# Mutations in a minibinder against a Stage 0 sporulation protein A homolog

The target was a bacterial Stage 0 sporulation protein A homolog.

Target sequence: MKKTILVIDDSPFVVNQIKEITAHTEYEVIGHAKTGEAGIEIFKELHPDIITLDIIMPGIDGMETAKEILNLDADANILMLSSLCDNGTLEEVKSIGLKYLLPKPIEAGLLLATFELLTKR

Starting minibinder sequence: SREERQRRLLRRHVRFFALFMPPEGQRIAERALEQGITYEAFAAIKSEHEGPPPEFAKYLEKKLRELLAAAQ

A model of the two together, with the target as the first chain:
């Protein structure tokens, strides 16, 4: 069975990139939201195995979005994406209970390896 | 608070991309931060263009120049 992905990112380029990277894998993008608010609602509807989540978005930011999703499901598998992967940003990601932050532009091998780590538990 | 987190995110990201700009662009980026570019404005600029840091930095510099010019 394929593992499902919800992409929460305001960029259609990122969504298409993730779809292309996952096209021949055990992963499948089943949903997309352009805002954190919409992403939370879609999360409730779809119960995805993986969430990729942009930090900078209009409205609520990705950090706030991640906190809300974890409040709904403490076991949610969230991968943060950011153009900036400095120590300060990683510290903020860790402070909300998450482990994974990947840079943009997305590198296919790293994305798929990280998905594997997220879903192993 | 949301406002404080978003100001930190804004400053860190603008300054990060400014590292890929020439000195004139770096000055434009700092002026934009000083003159109060909002998190929402930056998020909108980001949504319009995606690419490696040097490419986005060129786009960002252009947009920041436009915003500063319009504020006069």
């Amino acid at each position: 069975m394929k593992k499902t992905i919800l992409v929460i990112d305001d960029s259609p380029f990122v969504v298409n990139q993730i779809k292309e990277i996952t096209a021949h894998t055990e992963y499948e993008v089943i949903g997309h939201a352009k805002t954190g608010e919409a992403g939370i609602e879609i999360f409730k509807e779809l119960h995805p195995d993986i969430i990729t989540l942009d930090i900078i978005m209009p409205g609520i930011d990705g950090m706030e979005t991640a906190k809300e999703i974890l409040n709904l499901d403490a076991d949610a598998n969230i991968l943060m994406l950011s153009s900036l992967c400095d120590n300060g940003t990683l510290e903020e990601v860790k402070s909300i209970g998450l482990k994974y932050l990947l840079p943009k532009p997305i590198e296919a091998g790293l994305l798929l390896a990280t998905f594997e780590l997220l879903t192993k538990r | 608070s949301r406002e404080e987190r978003q100001r930190r995110l804004l400053r860190r990201h603008v300054r990060f991309f400014a590292l890929f700009m020439p000195p004139e662009g770096q000055r434009i980026a700092e002026r934009a931060l000083e003159q109060g570019i909002t998190y929402e404005a930056f998020a909108a600029i980001k949504s319009e263009h995606e690419g490696p840091p040097p490419e986005f930095a060129k786009y960002l510099e252009k947009k920041l120049r436009e915003l500063l010019a319009a504020a006069q």

All structures and binding effects described here came from computational prediction rather than measurement.

1. The first variant made two mutations in the starting binder, R2->G and F16->Y. In helix 1, R2 had formed a salt bridge with target E64, and F16 had rested against target L84. Predicted affinity was essentially unchanged, so the starting sequence remained the working design. Glycine gave up the salt bridge, while tyrosine kept the L84 contact, suggesting that the bridge contributed little and that position 16 had room for a hydroxyl.

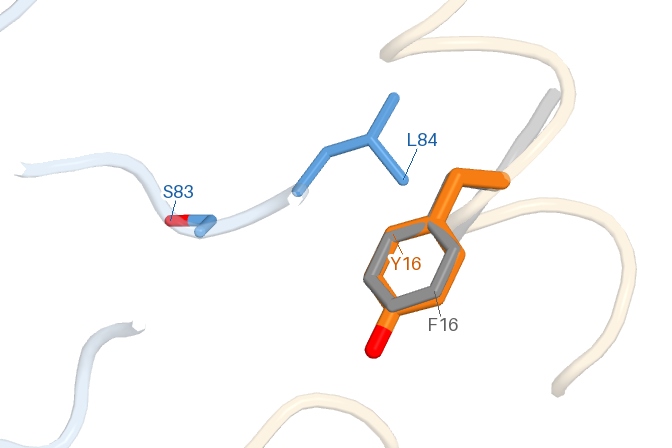
Binder F16->Y beside target S83 and L84, with the old side chain in gray, the new one in orange and target residues in blue. Each close-up shows one of several predicted models, with close polar atoms joined by dashes; only those that persist from model to model count as bonds in the text.

2. R2->N alone replaced the binder arginine paired with target E64. The variant was expected to bind about as well as the working design and was not kept. Asparagine only grazed E64, and binder E50 lost its contact with target F13. The salt bridge again looked dispensable, as exposed ion pairs near helix ends often are.

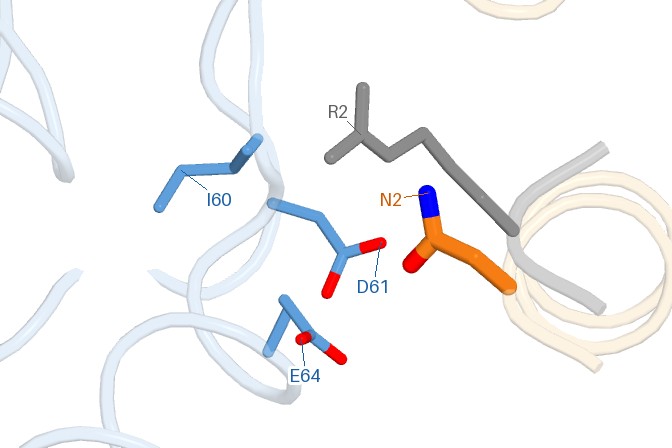
Binder R2->N with target I60, D61 and E64.

3. E40->Q and A43->V changed binder helix 3, where E40 had hydrogen-bonded to the backbone of target G59 and A43 had sat against target M57 and P58. Predicted affinity held level, and neither mutation was carried forward. Q40 made no lasting contact, while V43 retained both of alanine's partners. Position 43 apparently could accept a slightly larger nonpolar group.

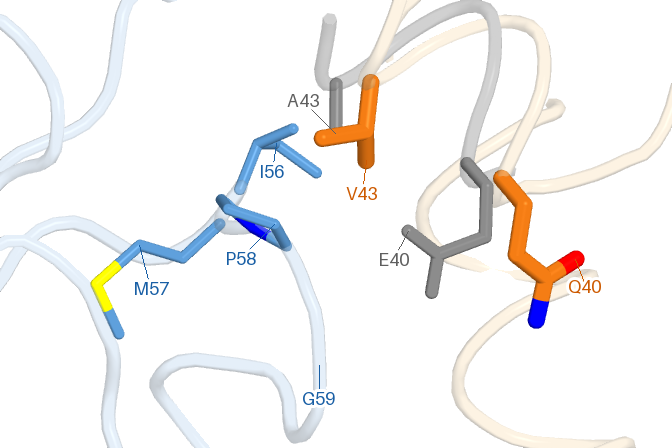
Binder E40->Q and A43->V along target I56, M57, P58 and G59.

4. I28->A was paired with E50->D. Binder I28, in helix 2, had not engaged the target, whereas the loop residue E50 had touched target F13 and formed a salt bridge with target K104. No real change in affinity was predicted, and the working design stood. The shorter aspartate traded both interactions for a hydrogen bond to target S11, which may have offset their loss.

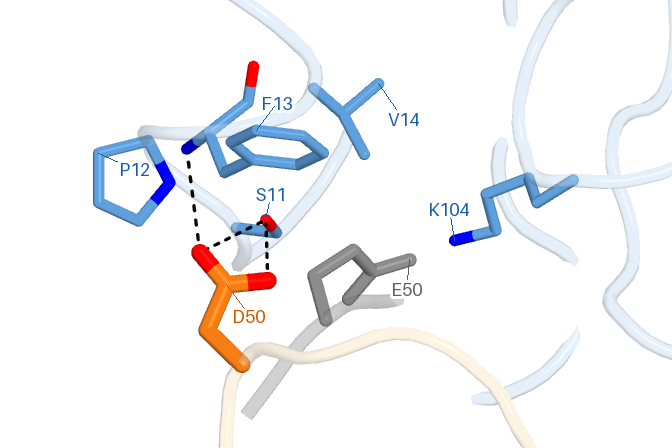
Binder E50->D near target S11, F13 and K104.

5. K46->R altered a helix 3 lysine that had formed salt bridges with target D10 and D54, leaned on target I56 and hydrogen-bonded to its backbone. The variant was expected to be a weaker binder and was dropped. Arginine still touched I56 and found a hydrogen bond to target S83, but lost the salt bridges and backbone bond. Like lysine, it lay near the positive charge of target K104. Its broad guanidinium group probably fitted the acidic site less well than a compact ammonium group.

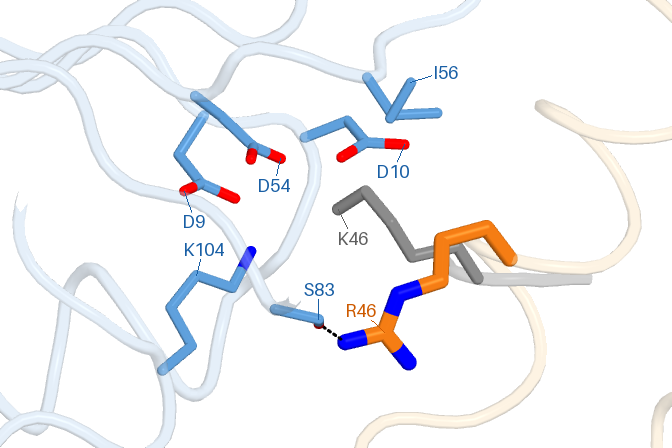
Binder K46->R among target D10, D54, I56, S83 and K104.

6. A43->Q put a longer, polar side chain where the binder's alanine had met target M57 and P58. Predicted affinity fell, and alanine was retained. The complex could not be modelled reliably, leaving the new contacts unknown. Since valine had been tolerated, glutamine was plausibly too long or too polar for this close approach to the target loop.

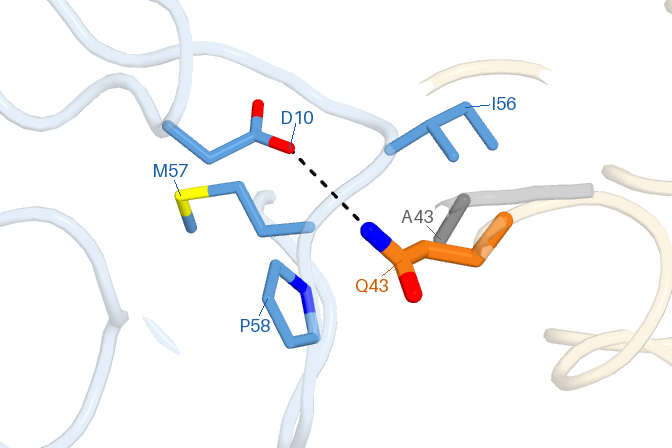
Binder A43->Q with target D10, I56, M57 and P58.

7. Y39->R was combined with A43->Q. Binder Y39 had lain against target I56 and hydrogen-bonded to the backbone of target M57, one helical turn from A43's contact with the same loop. Predicted affinity fell sharply, and the variant was discarded. No trustworthy binding geometry emerged. The larger loss than with A43->Q alone suggested that the tyrosine mattered, perhaps because arginine could not reproduce its combination of ring packing and hydrogen bonding.

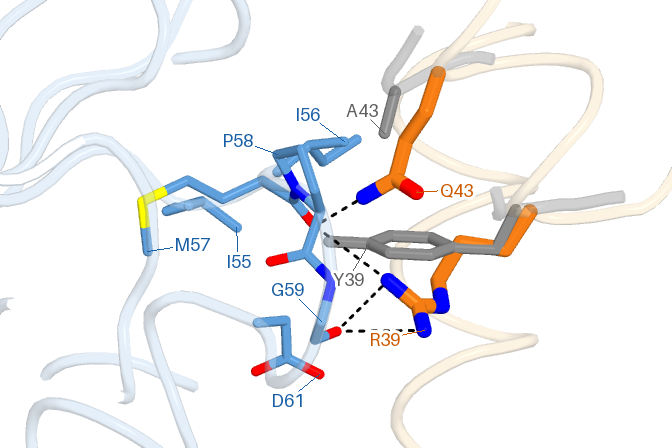
Binder Y39->R and A43->Q beside target I56, M57, P58 and G59.

8. H13->F replaced a helix 1 histidine that had contacted target I56 and L84 and hydrogen-bonded to target S82. This mutation was expected to enhance affinity, and the variant became the working design. Phenylalanine lost the hydrogen bond but kept both nonpolar contacts and also reached target I55. A hydrophobic ring likely suited these aliphatic side chains better, without the cost of stripping water from histidine's nitrogens.

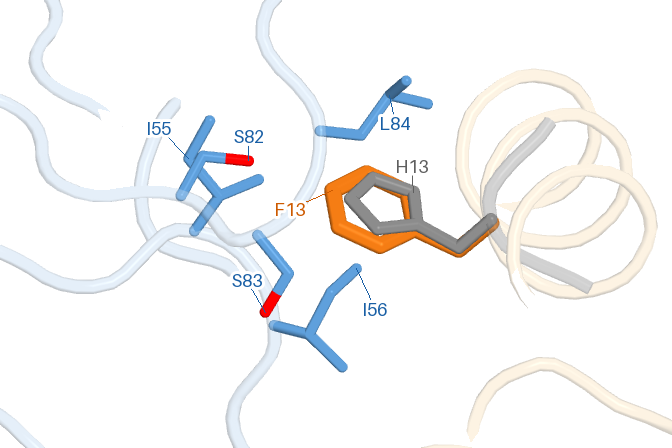
Binder H13->F among target I55, I56, S82 and L84.

9. F16->H changed a binder ring that now rested on target S83 and L84. Predicted affinity stayed about the same, so the working design kept F16. Histidine held only the L84 contact, and binder F13 no longer reached target I55. Together with the earlier tyrosine, this suggested that position 16 tolerated rings of differing polarity.

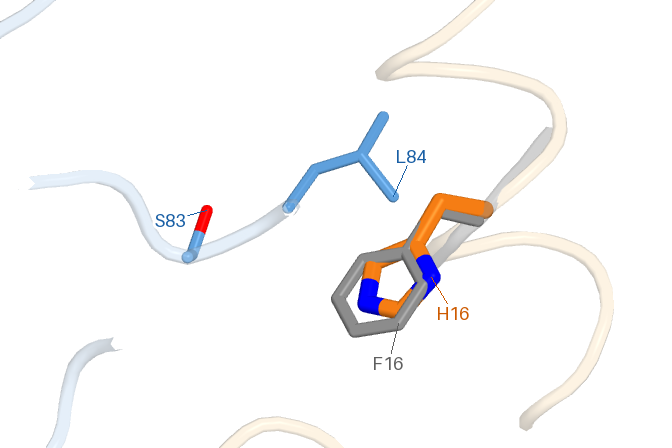
Binder F16->H next to target S83 and L84.

10. R2->I and E40->Q came together, replacing the binder residues that had paired with target E64 and hydrogen-bonded to the backbone of target G59. The result was expected to be a much weaker binder and was set aside. Its placement on the target was too uncertain for contacts to explain the loss. Glycine and asparagine at position 2, and Q40 itself, had been tolerated earlier, so the cause could have been isoleucine, the combination or the changed background.

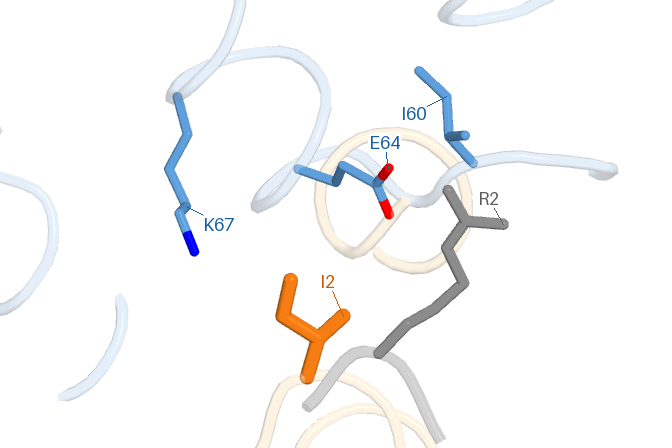
Binder R2->I near target I60, E64 and K67, with the variant superimposed on the earlier design's pose.

11. R12->W and F13->M changed neighbours in binder helix 1. R12 had formed a hydrogen bond with target T89 and a salt bridge with target E92, while binder F13 had nestled against target I55, I56 and L84. The pair was expected to reduce affinity greatly and was not adopted. There was no dependable model of the complex. Losing arginine's polar interactions, adding a bulky indole or exchanging a rigid ring for flexible methionine could each have contributed.

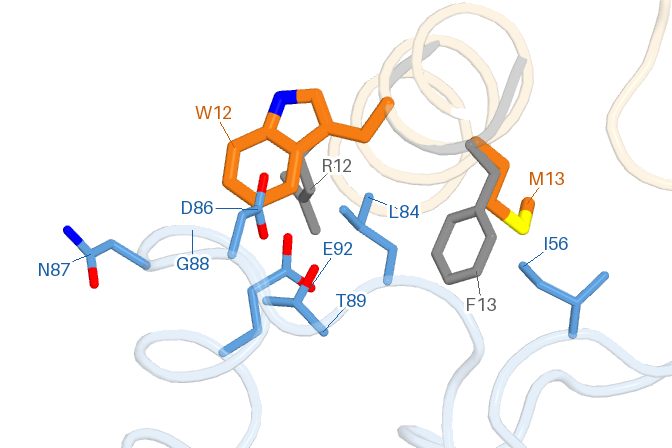
Binder R12->W and F13->M near target I56, L84, T89 and E92, with the variant superimposed on the earlier design's pose.

12. F17->E and P53->E introduced two glutamates. Binder F17 had lain against target S83, and P53, in helix 4, had made no persistent contact. Predicted affinity rose, and both mutations entered the working design. E17 only brushed S83, but E53 settled against target K104. Binder S47, P52 and P54 also gained contacts with target P58, F13 and P105, respectively. Replacing proline may have let this segment fit more closely, with an acid near lysine, although neither mutation was tested alone.

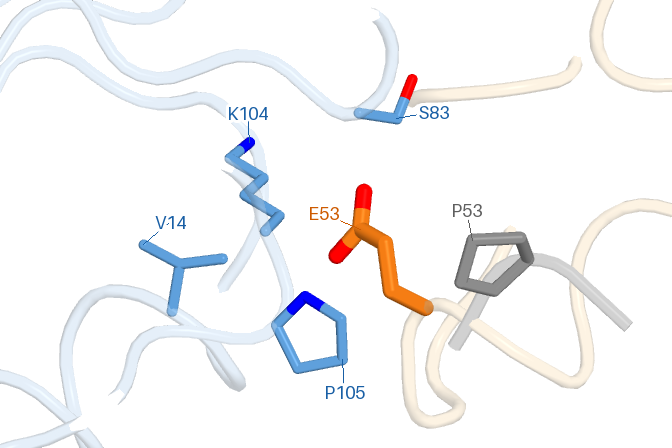
Binder P53->E near target V14, S83, K104 and P105, with the old binder superimposed on the new pose.

13. E40->K and E53->N replaced the binder glutamates that had contacted target G59 and K104, respectively. Predicted affinity dropped steeply, and both glutamates stayed. Neither new side chain engaged the target consistently. Binder R5 and S47 gained interactions, but Q6, L9 and A43 lost theirs with target G59, I56 and P58, respectively. Charge reversal at position 40, loss of the K104 contact or both may have shifted the binder along the target loop.

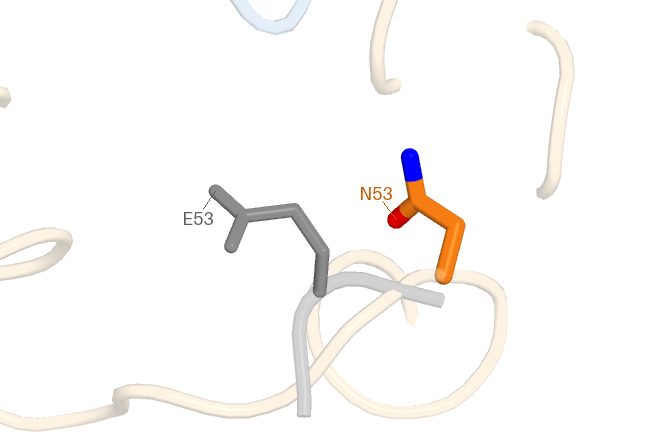
Binder E53->N, with the old binder superimposed on the new pose and no target residue near enough to draw.

14. F16->H was tried with E50->D. Binder F16 had contacted target S83 and L84, while E50 by now only skimmed target F13. Expected affinity was comparable to that of the working design, which was retained. H16 kept the L84 contact and hydrogen-bonded to the S83 backbone, and D50 lightly touched target P12 and F13. The new bond may simply have repaid the cost of desolvating histidine.

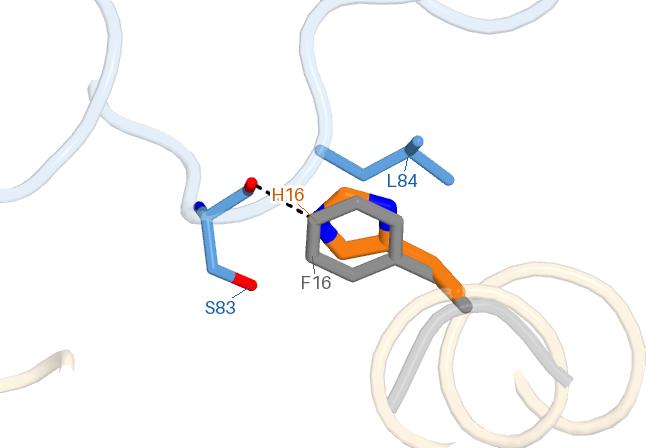
Binder F16->H alongside target S83 and L84.

15. R5->Y and E53->Y placed tyrosines in binder helices 1 and 4. R5 had formed salt bridges with target D61 and E64 and lain against M63, close to the target's positive K67; E53 had contacted target K104. The variant was expected to bind more weakly and was not kept. Y5 touched D61 and M63 and hydrogen-bonded to target E92, while Y53 moved to target S83. Binder S47 and P54 lost their contacts with target P58 and P105. The new ring contacts apparently could not make up for the lost charge pairing and packing.

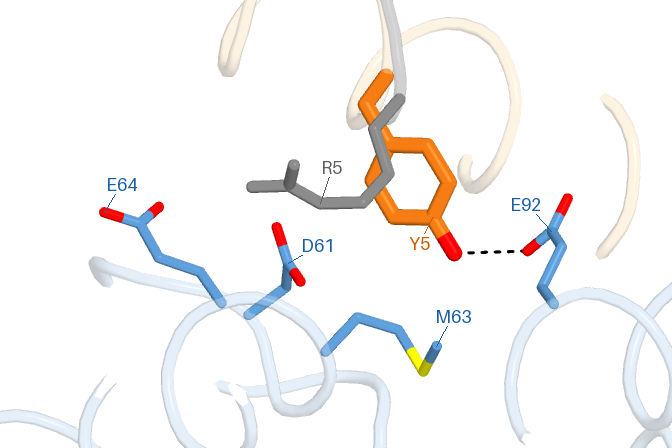
Binder R5->Y among target D61, M63, E64 and E92.

16. R5->K and E53->G changed the same binder residues, the arginine bridging target D61 and E64 and the glutamate against target K104. A large fall in affinity was predicted, leaving the working design in place. Lysine made neither salt bridge yet stayed near the like-charged target K67, and glycine lost the K104 contact. Binder R2 left target E64 for I60, and binder L9 parted from target I56. Positive charge alone seemed insufficient at position 5, though glycine may also have loosened helix 4.

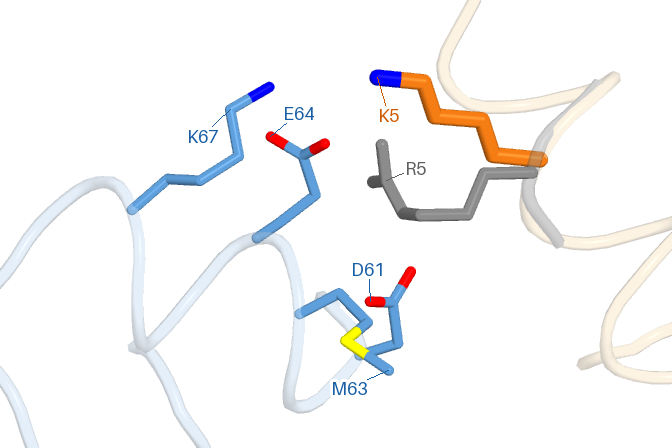
Binder R5->K with target D61, M63, E64 and K67.

17. F16->H was tested alone in the current working design, where F16 had rested on target S83 and L84. Predicted affinity scarcely moved, and the mutation was not taken forward. Histidine again touched L84 and bonded to the S83 backbone, while binder E50 gained a contact with target P12. Exchanging some nonpolar contact for a hydrogen bond appeared to be an even trade.

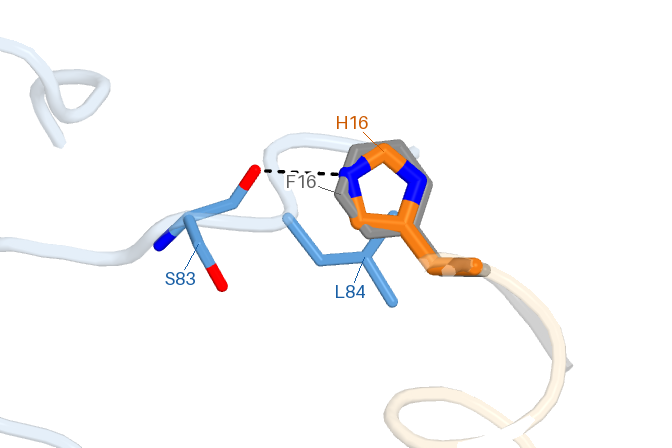
Binder F16->H shown with target S83 and L84.

18. F13->Y and E53->D added a hydroxyl to the binder ring contacting target I55, I56 and L84, and shortened the acid beside target K104. Together they were expected to reduce affinity, and neither was retained. Y13 hydrogen-bonded to target S82 but lost I55, much like the original histidine. D53 made no stable contact, and binder P54 lost target P105. Added polarity at position 13 and insufficient reach at position 53 were both plausible causes.

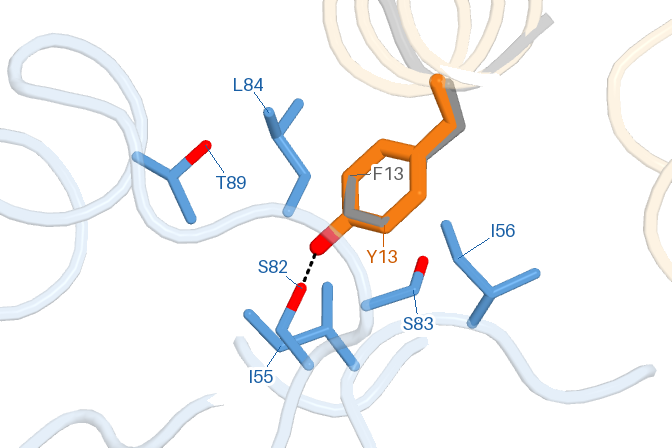
Binder F13->Y among target I55, I56, S82 and L84.

19. F16->H was combined with H49->Y. Binder F16 had touched target S83 and L84, whereas the loop residue H49 had no regular partner on the target. The variant was expected to be a stronger binder and became the working design. H16 bonded to the S83 backbone and touched L84, and binder E50 met target P12, all as in variant 17. That comparison pointed to H49->Y, at least alongside H16. Y49 did not engage the target either, so the contacts left the gain unexplained.

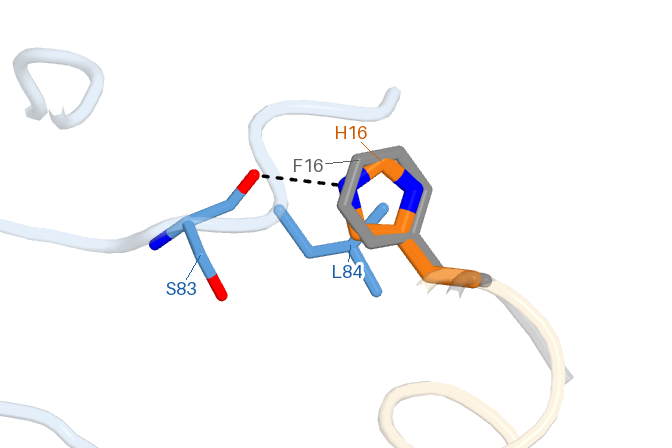
Binder F16->H beside target S83 and L84.

Variant 19 was the best design overall, with a predicted affinity far above that of the start. It carried H13->F, F16->H, F17->E, H49->Y and P53->E.

Final sequence: SREERQRRLLRRFVRHEALFMPPEGQRIAERALEQGITYEAFAAIKSEYEGPEPEFAKYLEKKLRELLAAAQ

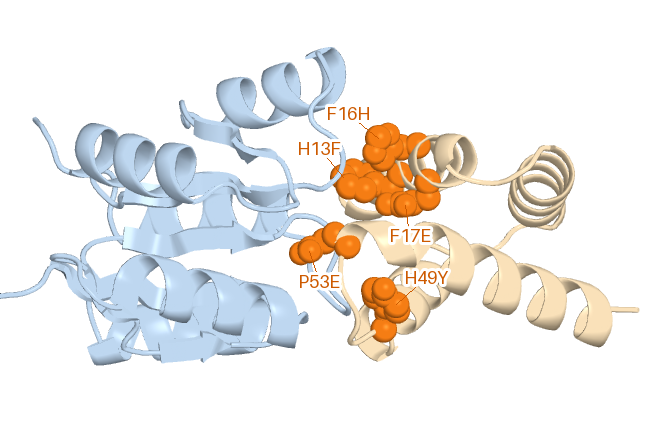
The final complex, with the target in pale blue, the binder in pale orange and side chains that differ from the start as orange spheres.

The predictions favored a binder that covered target I55, I56 and L84 with nonpolar side chains. Phenylalanine at binder position 13 suited this patch best among the residues tried, with binder L9, Y39 and F42 also gathered around I56. Around that centre, they favored charged groups of particular shapes: lysine at binder position 46 for target D10 and D54, and probably arginine at position 5 for target D61 and E64. In the final model, binder R8 and R12 also paired with target E92 and D86, respectively. Glutamate at binder position 53, against target K104 and P105, appeared preferable, although it was always changed alongside another residue.

Binder position 43 suited a small nonpolar residue against target M57 and P58, while position 16 accepted several rings and position 50 either acid. Tyrosine was favored at position 49 without a steady contact of its own. The clearest changes to avoid were arginine at 46 and glutamine at 43. With less certainty, because the mutations came in pairs, the predictions also argued against replacing binder R5, R12, F13, Y39 or E53, and against isoleucine at 2 or lysine at 40.